# Side-chain substitutions in a minibinder against bacterial RsfS

Target, the ribosomal silencing factor RsfS: MPVNFESLPQGVRAAVQAAQEKKAAGIVVLDLSGASAFTDYFVICTGFSTPQVQAICTEIEEQLYKQMGRSVRHREGYRSADWALLDFGGFIVHVFSEEARRYYDLERLWRTAAKLEIPDLPEGFSAAEAEEGAAFQHEPYSAGERISSRGRSGRSRT

Starting binder, 64 residues: MISEKTIDKLPDALSNPEKYSDDEIYDVLEEVVIETFKSSGGKYLKKILKQFKENKEEILERRQ

Predicted structure:
């Protein structure tokens, strides 16, 4: 059965939503729980600048702590921000630059895992697609056709 | 594919890459990642995944 967002653990959902808040692109969740893997989920996404990758990571860590009292167990690659990794134990977050994501291709490593592609933020902010920074849709759900304009890389909030 | 025997296949995949389909290469490399991560006490995942990519590139290069 395909993975759906509402069936994901609360921590994974909070991480996805935090990444969406910082305009992460191409958010994917891999369900590794069916494999003999060291974790149950990967959350993979893209930031388009060092500050954005770092902001995505910071927001995820803050929301996991704020909502659930969970601290990251290991953090790697935050400073270089070409590939930042946040290990929460039951799931691991990968925030890549576009080039690093393509190069390391982790989704292909686990090509048989059930995969959920999270709609781009404009669909999750469908109310916001008419106005920047004011969209308030609850479920970040895509109609499958994303707003192609990437005018928001997640840095211009004001 | 099988646990420890899969990790032993990495040298064989490097030496005889034409014996392995793309899927078999990924299965071997996935098991190497899992075993290495467990052996490291759950640390250094990024370095381990970088090594996966390097091993993949080497196998594919030799197969071509």
């Amino acid at each position: 059965m395909p993975v759906n967002f509402e069936s994901l653990p609360q921590g994974v959902r909070a991480a996805v939503q935090a990444a969406q808040e910082k305009k992460a692109a191409g958010i994917v969740v891999l369900d590794l729980s069916g494999a003999s893997a060291f974790t149950d989920y990967f959350v993979i996404c893209t930031g388009f600048s060092t500050p954005q990758v770092q902001a995505i990571c910071t927001e995820i860590e803050e929301q996991l702590y704020k909502q659930m009292g969970r601290s990251v167990r290991h953090r790697e690659g935050y400073r270089s921000a070409d590939w930042a990794l946040l290990d929460f134990g039951g799931f691991i977050v990968h925030v890549f630059s576009e080039e690093a994501r393509r190069y390391y291709d982790l989704e292909r490593l686990w090509r048989t895992a059930a995969k959920l592609e999270i709609p781009d933020l404009p669909e999750g902010f469908s109310a916001a697609e008419a106005e920047e920074g004011a969209a308030f849709q609850h479920e970040p759900y895509s109609a499958g056709e994303r707003i192609s304009s990437r005018g928001r890389s997640g840095r211009s909030r004001t | 594919m099988i646990s420890e025997k899969t990790i032993d296949k990495l040298p064989d995949a490097l030496s005889n890459p034409e014996k392995y389909s793309d899927d078999e290469i990924y299965d071997v490399l996935e098991e190497v990642v899992i075993e290495t991560f467990k052996s490291s006490g759950g640390k250094y995942l990024k370095k381990i995944l970088k090594q996966f990519k390097e091993n993949k590139e080497e196998i594919l290069e030799r197969r071509q």

The site on RsfS combined a hydrophobic surface (F38, W83, L85, L106, L109 and W110) with the tyrosines Y103 and Y104 and the charged residues E76, R108 and R111. The binder's second helix ran from the target's arginines past W110 to F38, while its third lay across L85, W83 and the tyrosines. All structures and outcomes here came from computational prediction rather than measurement, and real binding may differ.

Each design was built on the current lead, initially the starting binder, and compared with it. All substitutions were in the binder.

## D22P and L45A

With D22P and L45A, affinity was predicted to decrease. Binder D22, in the second helix, had only grazed the target's R108, whereas L45, in the third, had rested against the target's L85 and I92. The variant could not be placed reliably on RsfS. Alanine may have left a hydrophobic gap, although proline could also have disturbed its helix.

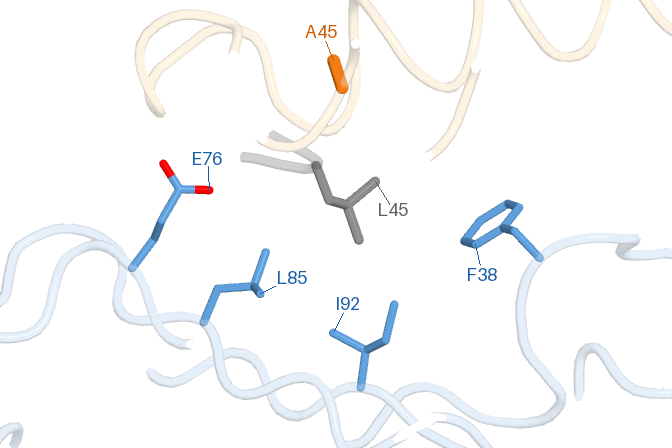
L45A near target F38, E76, L85 and I92, with the old side chain in gray, the new one in orange and target residues in blue. These views use one predicted model apiece and draw its polar contacts as dashes; some don't hold up in repeat predictions, and the text doesn't count them.

## L49I

The predicted effect of L49I on binding was an improvement, and this design became the current lead. Like leucine, isoleucine at this third-helix position touched the target's W83, L106 and W110, so its branched shape presumably suited the same hydrophobic surface better. Binder E57 gained a hydrogen bond to target Y103, while E30 lost one to target W110.

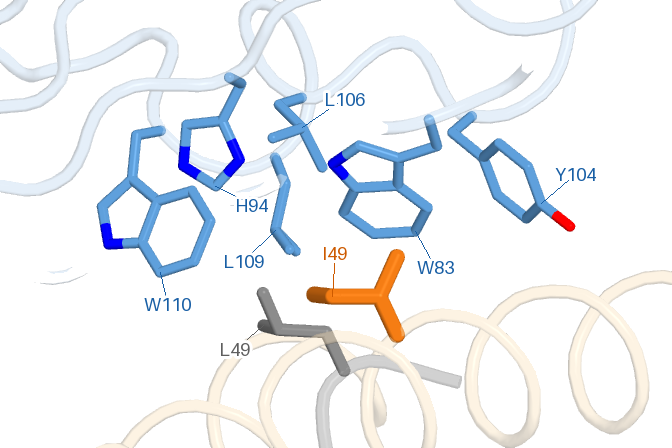
L49I among target W83, Y104, L106, L109 and W110.

## I7M and L29I

Predicted affinity was compromised by I7M and L29I. Neither position, in the first and second helices respectively, held a steady contact with RsfS before or after substitution. The contacts therefore did not explain the loss.

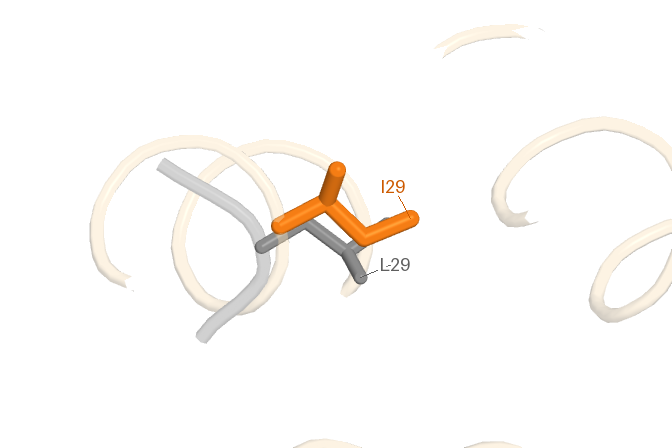
L29I, with no target residue close enough to be drawn.

## E30L and Y44N

The variant carrying E30L and Y44N was modelled to bind more tightly and replaced the current lead. In the second helix, E30 had touched the target's L109, and leucine reached W110 as well, plausibly a better match than a carboxylate for these nonpolar neighbours. Loop residue 44 went from no steady contact to a marginal one with target E76. Neither substitution was tested alone.

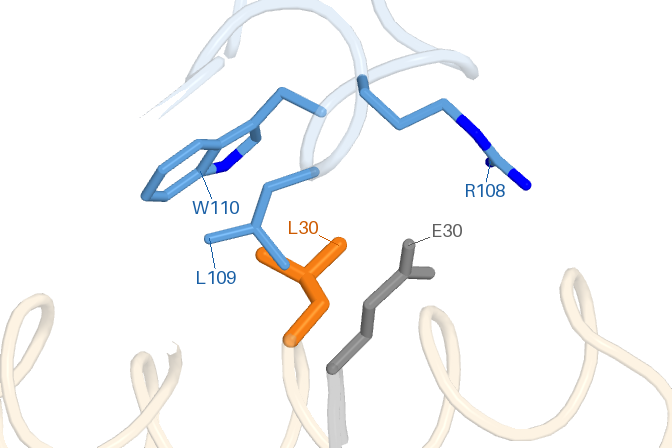
E30L beside target R108, L109 and W110.

## D23W and I49F

When D23W and I49F were introduced, expected affinity fell. Tryptophan at position 23, in the second helix, still lay against the target's R111 but could not form the aspartate's salt bridges to R108 and R111. Phenylalanine at 49 added contacts with target F42 and L109, while binder K50 parted from target W83. Lost charge pairing or added bulk could have been responsible.

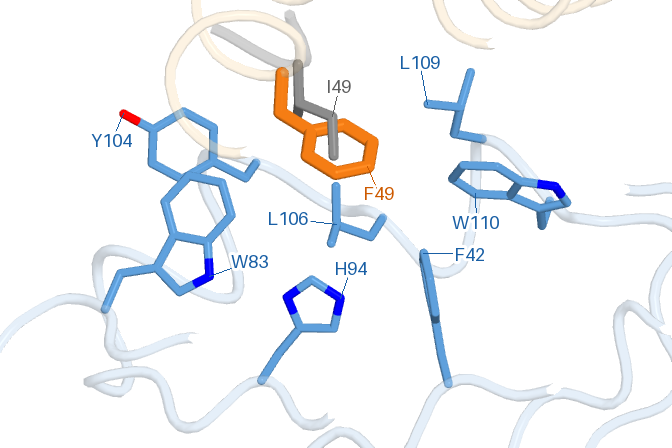
I49F among target F42, W83, L106, L109 and W110.

## V33W and K46Y

The computed effect of V33W and K46Y was a large reduction in binding. Tyrosine at 46, in the third helix, kept the lysine's contacts with target E76, W83 and L85, though without its positive charge. Tryptophan at 33, in the second helix, lost the valine's contact with target W110. The binder shifted and D23 lost its salt bridge to target R111, suggesting that one or both rings were poorly accommodated.

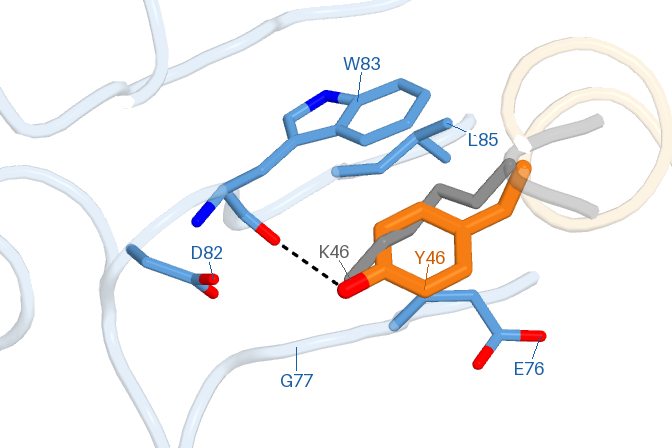
K46Y beside target E76, W83 and L85.

## L30V and F52Q

Predicted affinity improved with L30V and F52Q, and both were carried forward. Valine at 30 retained the contacts with target L109 and W110, whereas glutamine at 52, in the third helix, gave up the phenylalanine's contact with L109. Binder D23 gained a backbone hydrogen bond to target R111. Reduced bulk around L109 may have let the binder settle more favorably, but the two contributions could not be separated.

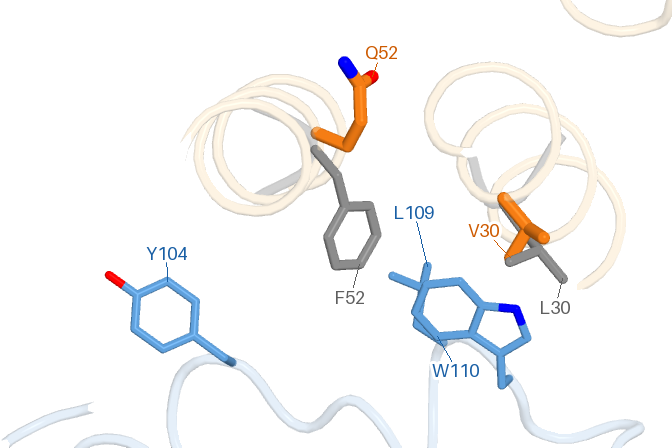
L30V and F52Q near target Y104, L109 and W110.

## Y26F and L29I

The Y26F and L29I variant was predicted to bind about as tightly as the current lead, which was retained. In the second helix, phenylalanine at 26 kept the tyrosine's contacts with target R108 and L109 and added R111, while isoleucine at 29 firmed up a marginal contact with L109. Binder D22 gained a salt bridge to target R108, but I49 lost contact with target W110, so gains and losses may have cancelled.

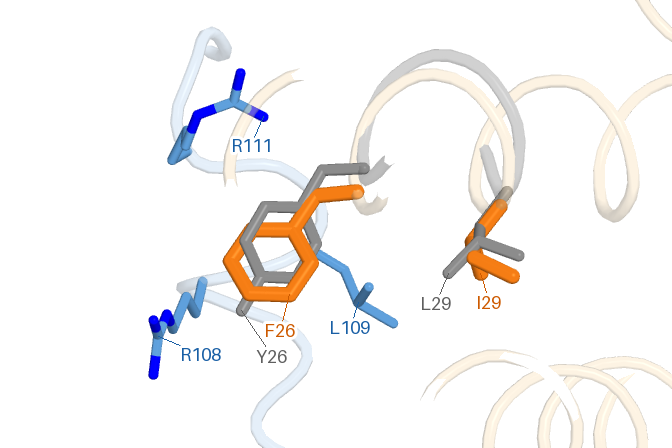
Y26F and L29I beside target R108, L109 and R111.

## V30A and K38L

After V30A and K38L, affinity was expected to stay about the same, and neither was kept. Alanine at 30 still reached the target's L109 and W110, suggesting that a small nonpolar group sufficed there. At position 38, in the second helix, leucine traded the lysine's contact with target A37 for one with target F38. Binder D23 lost its backbone hydrogen bond to target R111.

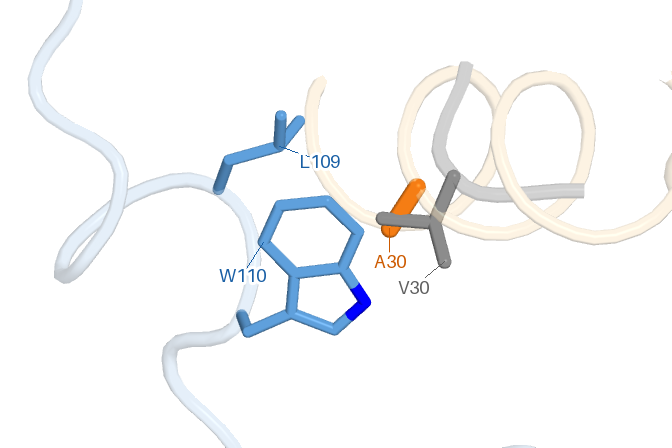
V30A beside target L109 and W110.

## F37M and L45R

The modelled effect of F37M and L45R was a large loss of binding. Binder F37, in the second helix, and L45 had both leaned on the target's F38, with L45 also meeting L85. No dependable arrangement of the complex emerged. Arginine probably brought an unwelcome charge into this nonpolar patch, although losing the aromatic ring at 37 may also have mattered.

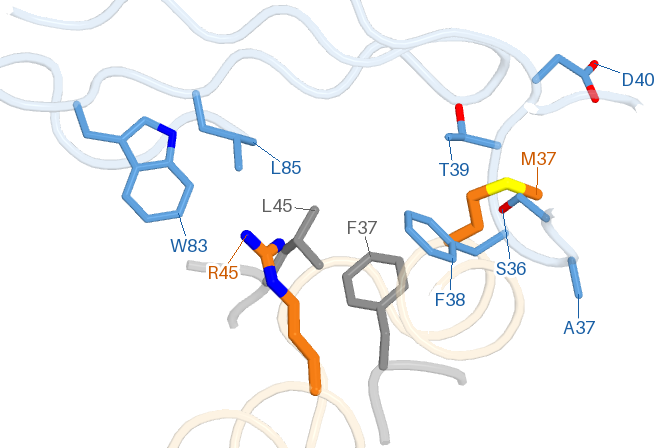
F37M and L45R laid onto the earlier design's pose, near target A37, F38, W83 and L85.

## K38I and L45N

Predicted affinity was severely compromised by K38I and L45N. Binder K38 had touched the target's A37, and L45 its F38 and L85, but the variant's position on RsfS was too uncertain to assign new contacts. Small, polar and charged replacements of L45 had now all accompanied this result. That implicated the leucine, although each had come with a second substitution.

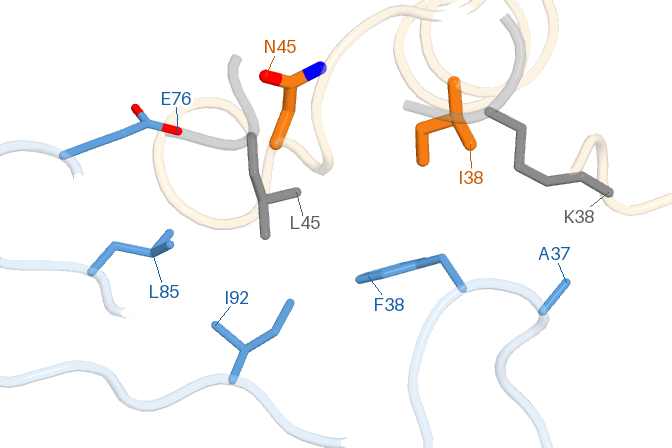
L45N and K38I laid onto the earlier design's pose, near target A37, F38, L85 and I92.

## K46S and K50R

The complex containing K46S and K50R was computed to be about as tight as that of the current lead, which stood. Serine at 46 hydrogen-bonded to target E76 and still touched W83, but gave up the lysine's contact with L85 and its bond to the W83 backbone. Arginine at 50, also in the third helix, stayed against target W83 and Y104 and added a hydrogen bond to the latter. The new polar interactions may have offset those lost.

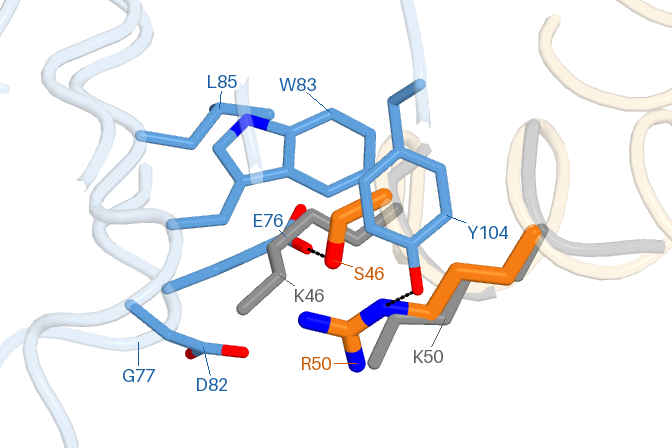
K46S and K50R near target E76, W83, L85 and Y104.

## Y26F and I49F

With Y26F and I49F together, affinity was predicted to drop. Phenylalanine at 26 again added target R111 to its contacts, and phenylalanine at 49 reached target F42 while keeping W83, L106 and W110. Since Y26F had earlier appeared in a neutral design, the ring at 49 was the likelier cause.

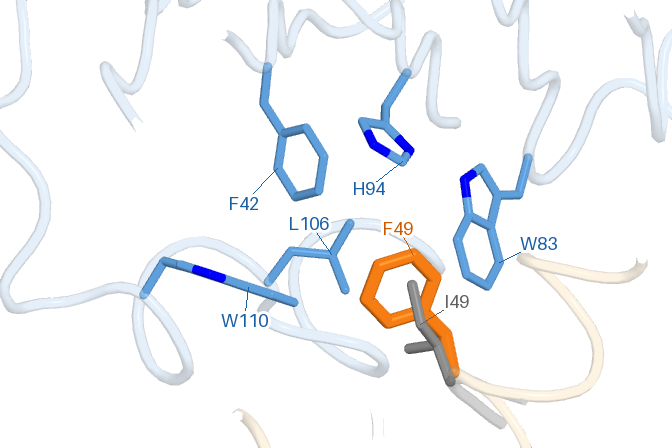
I49F among target F42, W83, H94, L106 and W110.

## I34E and I49Q

The expected effect of I34E and I49Q was a steep reduction in binding. Binder I34, in the second helix, had lain against the target's F38, and I49 against W83, L106 and W110. The variant had no trustworthy placement on RsfS. Both substitutions put polar groups where nonpolar surfaces had met, and burying either would probably have been costly.

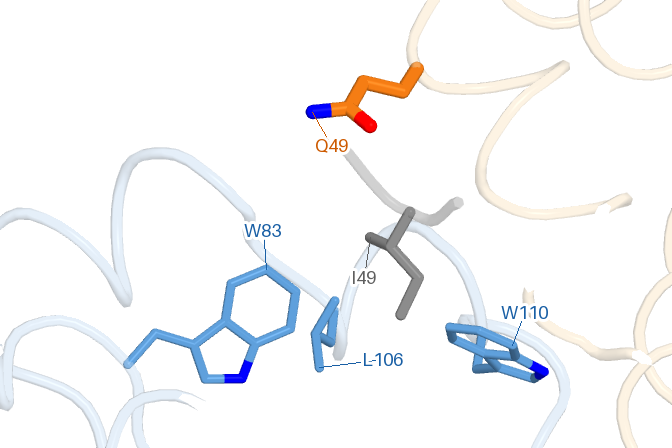
I49Q laid onto the earlier design's pose, beside target W83, L106 and W110.

## Y26L

Predicted affinity was improved by Y26L, which gave a new current lead. Tyrosine had touched the target's R108 and L109, whereas leucine sat against R108 and R111. Phenylalanine had also reached R111 without an evident benefit, so that contact alone was an unlikely explanation. A smaller aliphatic side chain may have fitted better along the nonpolar stems of the arginines.

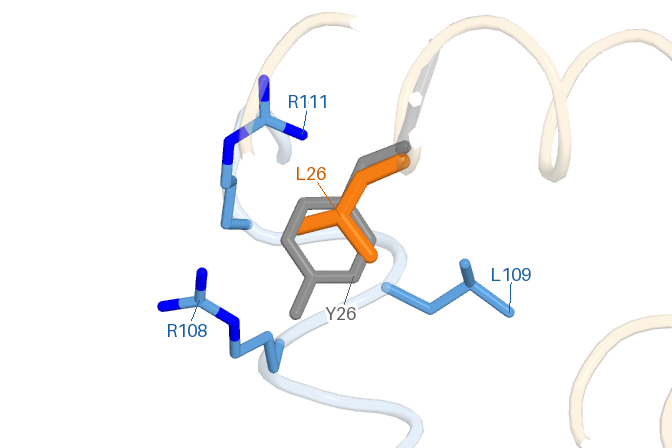
Y26L beside target R108, L109 and R111.

## I49F

The variant with I49F alone was modelled to bind less tightly than the current lead. Phenylalanine kept contact with target W83 and L106 and added F42 and L109, but lost W110, as did binder V33. This design isolated the substitution shared by two earlier losses. The ring apparently fitted less well than isoleucine, despite reaching more of the target.

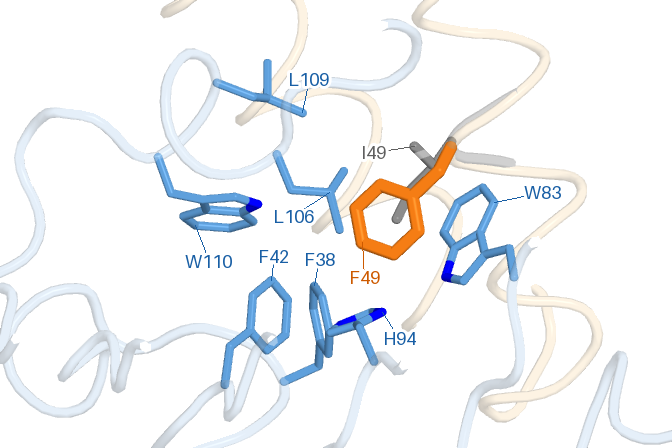
I49F among target F42, W83, L106, L109 and W110.

## D22Y and L29M

On introduction of D22Y and L29M, computed affinity fell sharply. Tyrosine at 22 lay against the target's R108, which aspartate had only skimmed, and methionine at 29 remained in marginal contact with L109. The binder shifted, separating L45 from target F38 and K50 from target W83 and Y104. The added contact at one edge may have come at the expense of the third helix's seating.

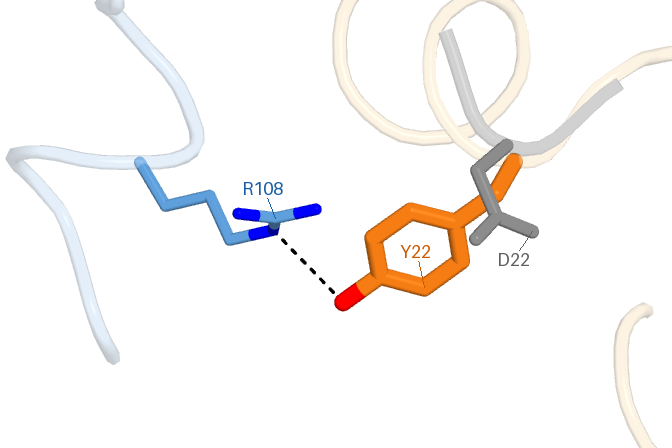
D22Y beside target R108.

## K5E and E57D

The predicted effect of K5E and E57D was neutral, and the current lead was unchanged. Position 5, in the first helix, made no steady contact with RsfS with either charge. Aspartate at 57, in the third helix, preserved the glutamate's hydrogen bond to target Y103, suggesting that either acid could serve.

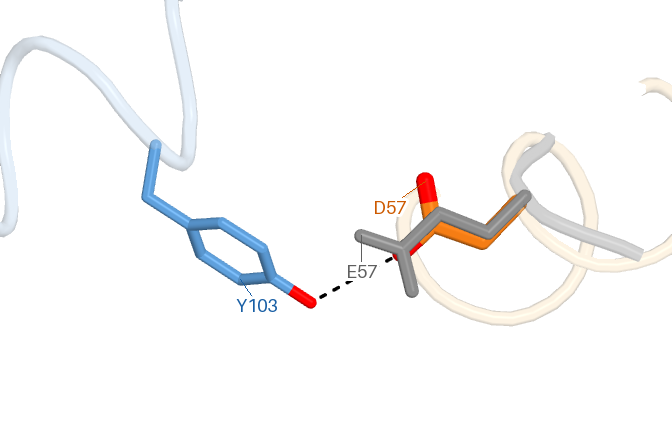
E57D beside target Y103.

## The final design

The best design overall carried Y26L, E30V (by way of leucine), Y44N, L49I and F52Q. It was predicted to bind far more strongly than the starting binder, with a confidently modelled interface.

Final binder: MISEKTIDKLPDALSNPEKYSDDEILDVLVEVVIETFKSSGGKNLKKIIKQQKENKEEILERRQ

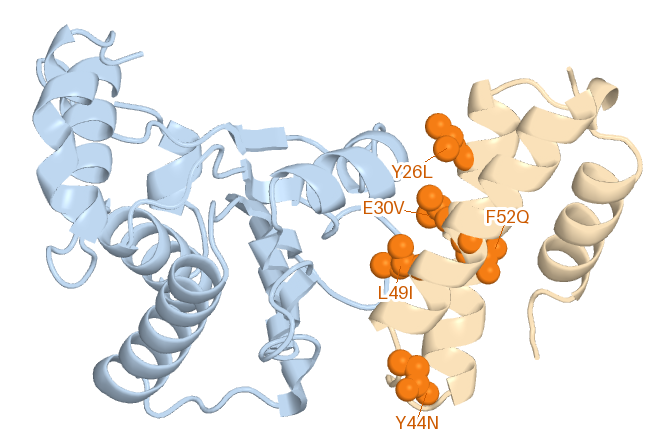
The final complex, with the target in pale blue, the binder in pale orange and side chains that differ from the start as orange spheres.

## What the predictions favored against RsfS

The predictions favored a hydrophobic centre built from closely fitting side chains. Binder position 49 did best with isoleucine against the target's W83, L106 and W110, and position 26 with leucine against R108 and R111; these were the preferences established by single substitutions. Paired substitutions supported keeping L45, I34 and F37 around the target's F38, valine at 33 against W110, and a small nonpolar residue, valine or alanine, at 30 beside L109 and W110.

Polar residues completed the interface. Binder D23 and D27 formed salt bridges with target R111, K53 bonded to the backbone of target Y103, and either acid at 57 could bond to that tyrosine. Binder K46 and K50 lay over target W83, with serine and arginine tolerated together in their place.

The predictions argued against phenylalanine at 49 and, less directly, against shrinking L45, placing polar or charged groups at 34, 45 or 49, or introducing large aromatic residues at 22, 23, 33 or 46. Additional contacts were no guarantee of tighter predicted binding, and fit appeared to matter more than size.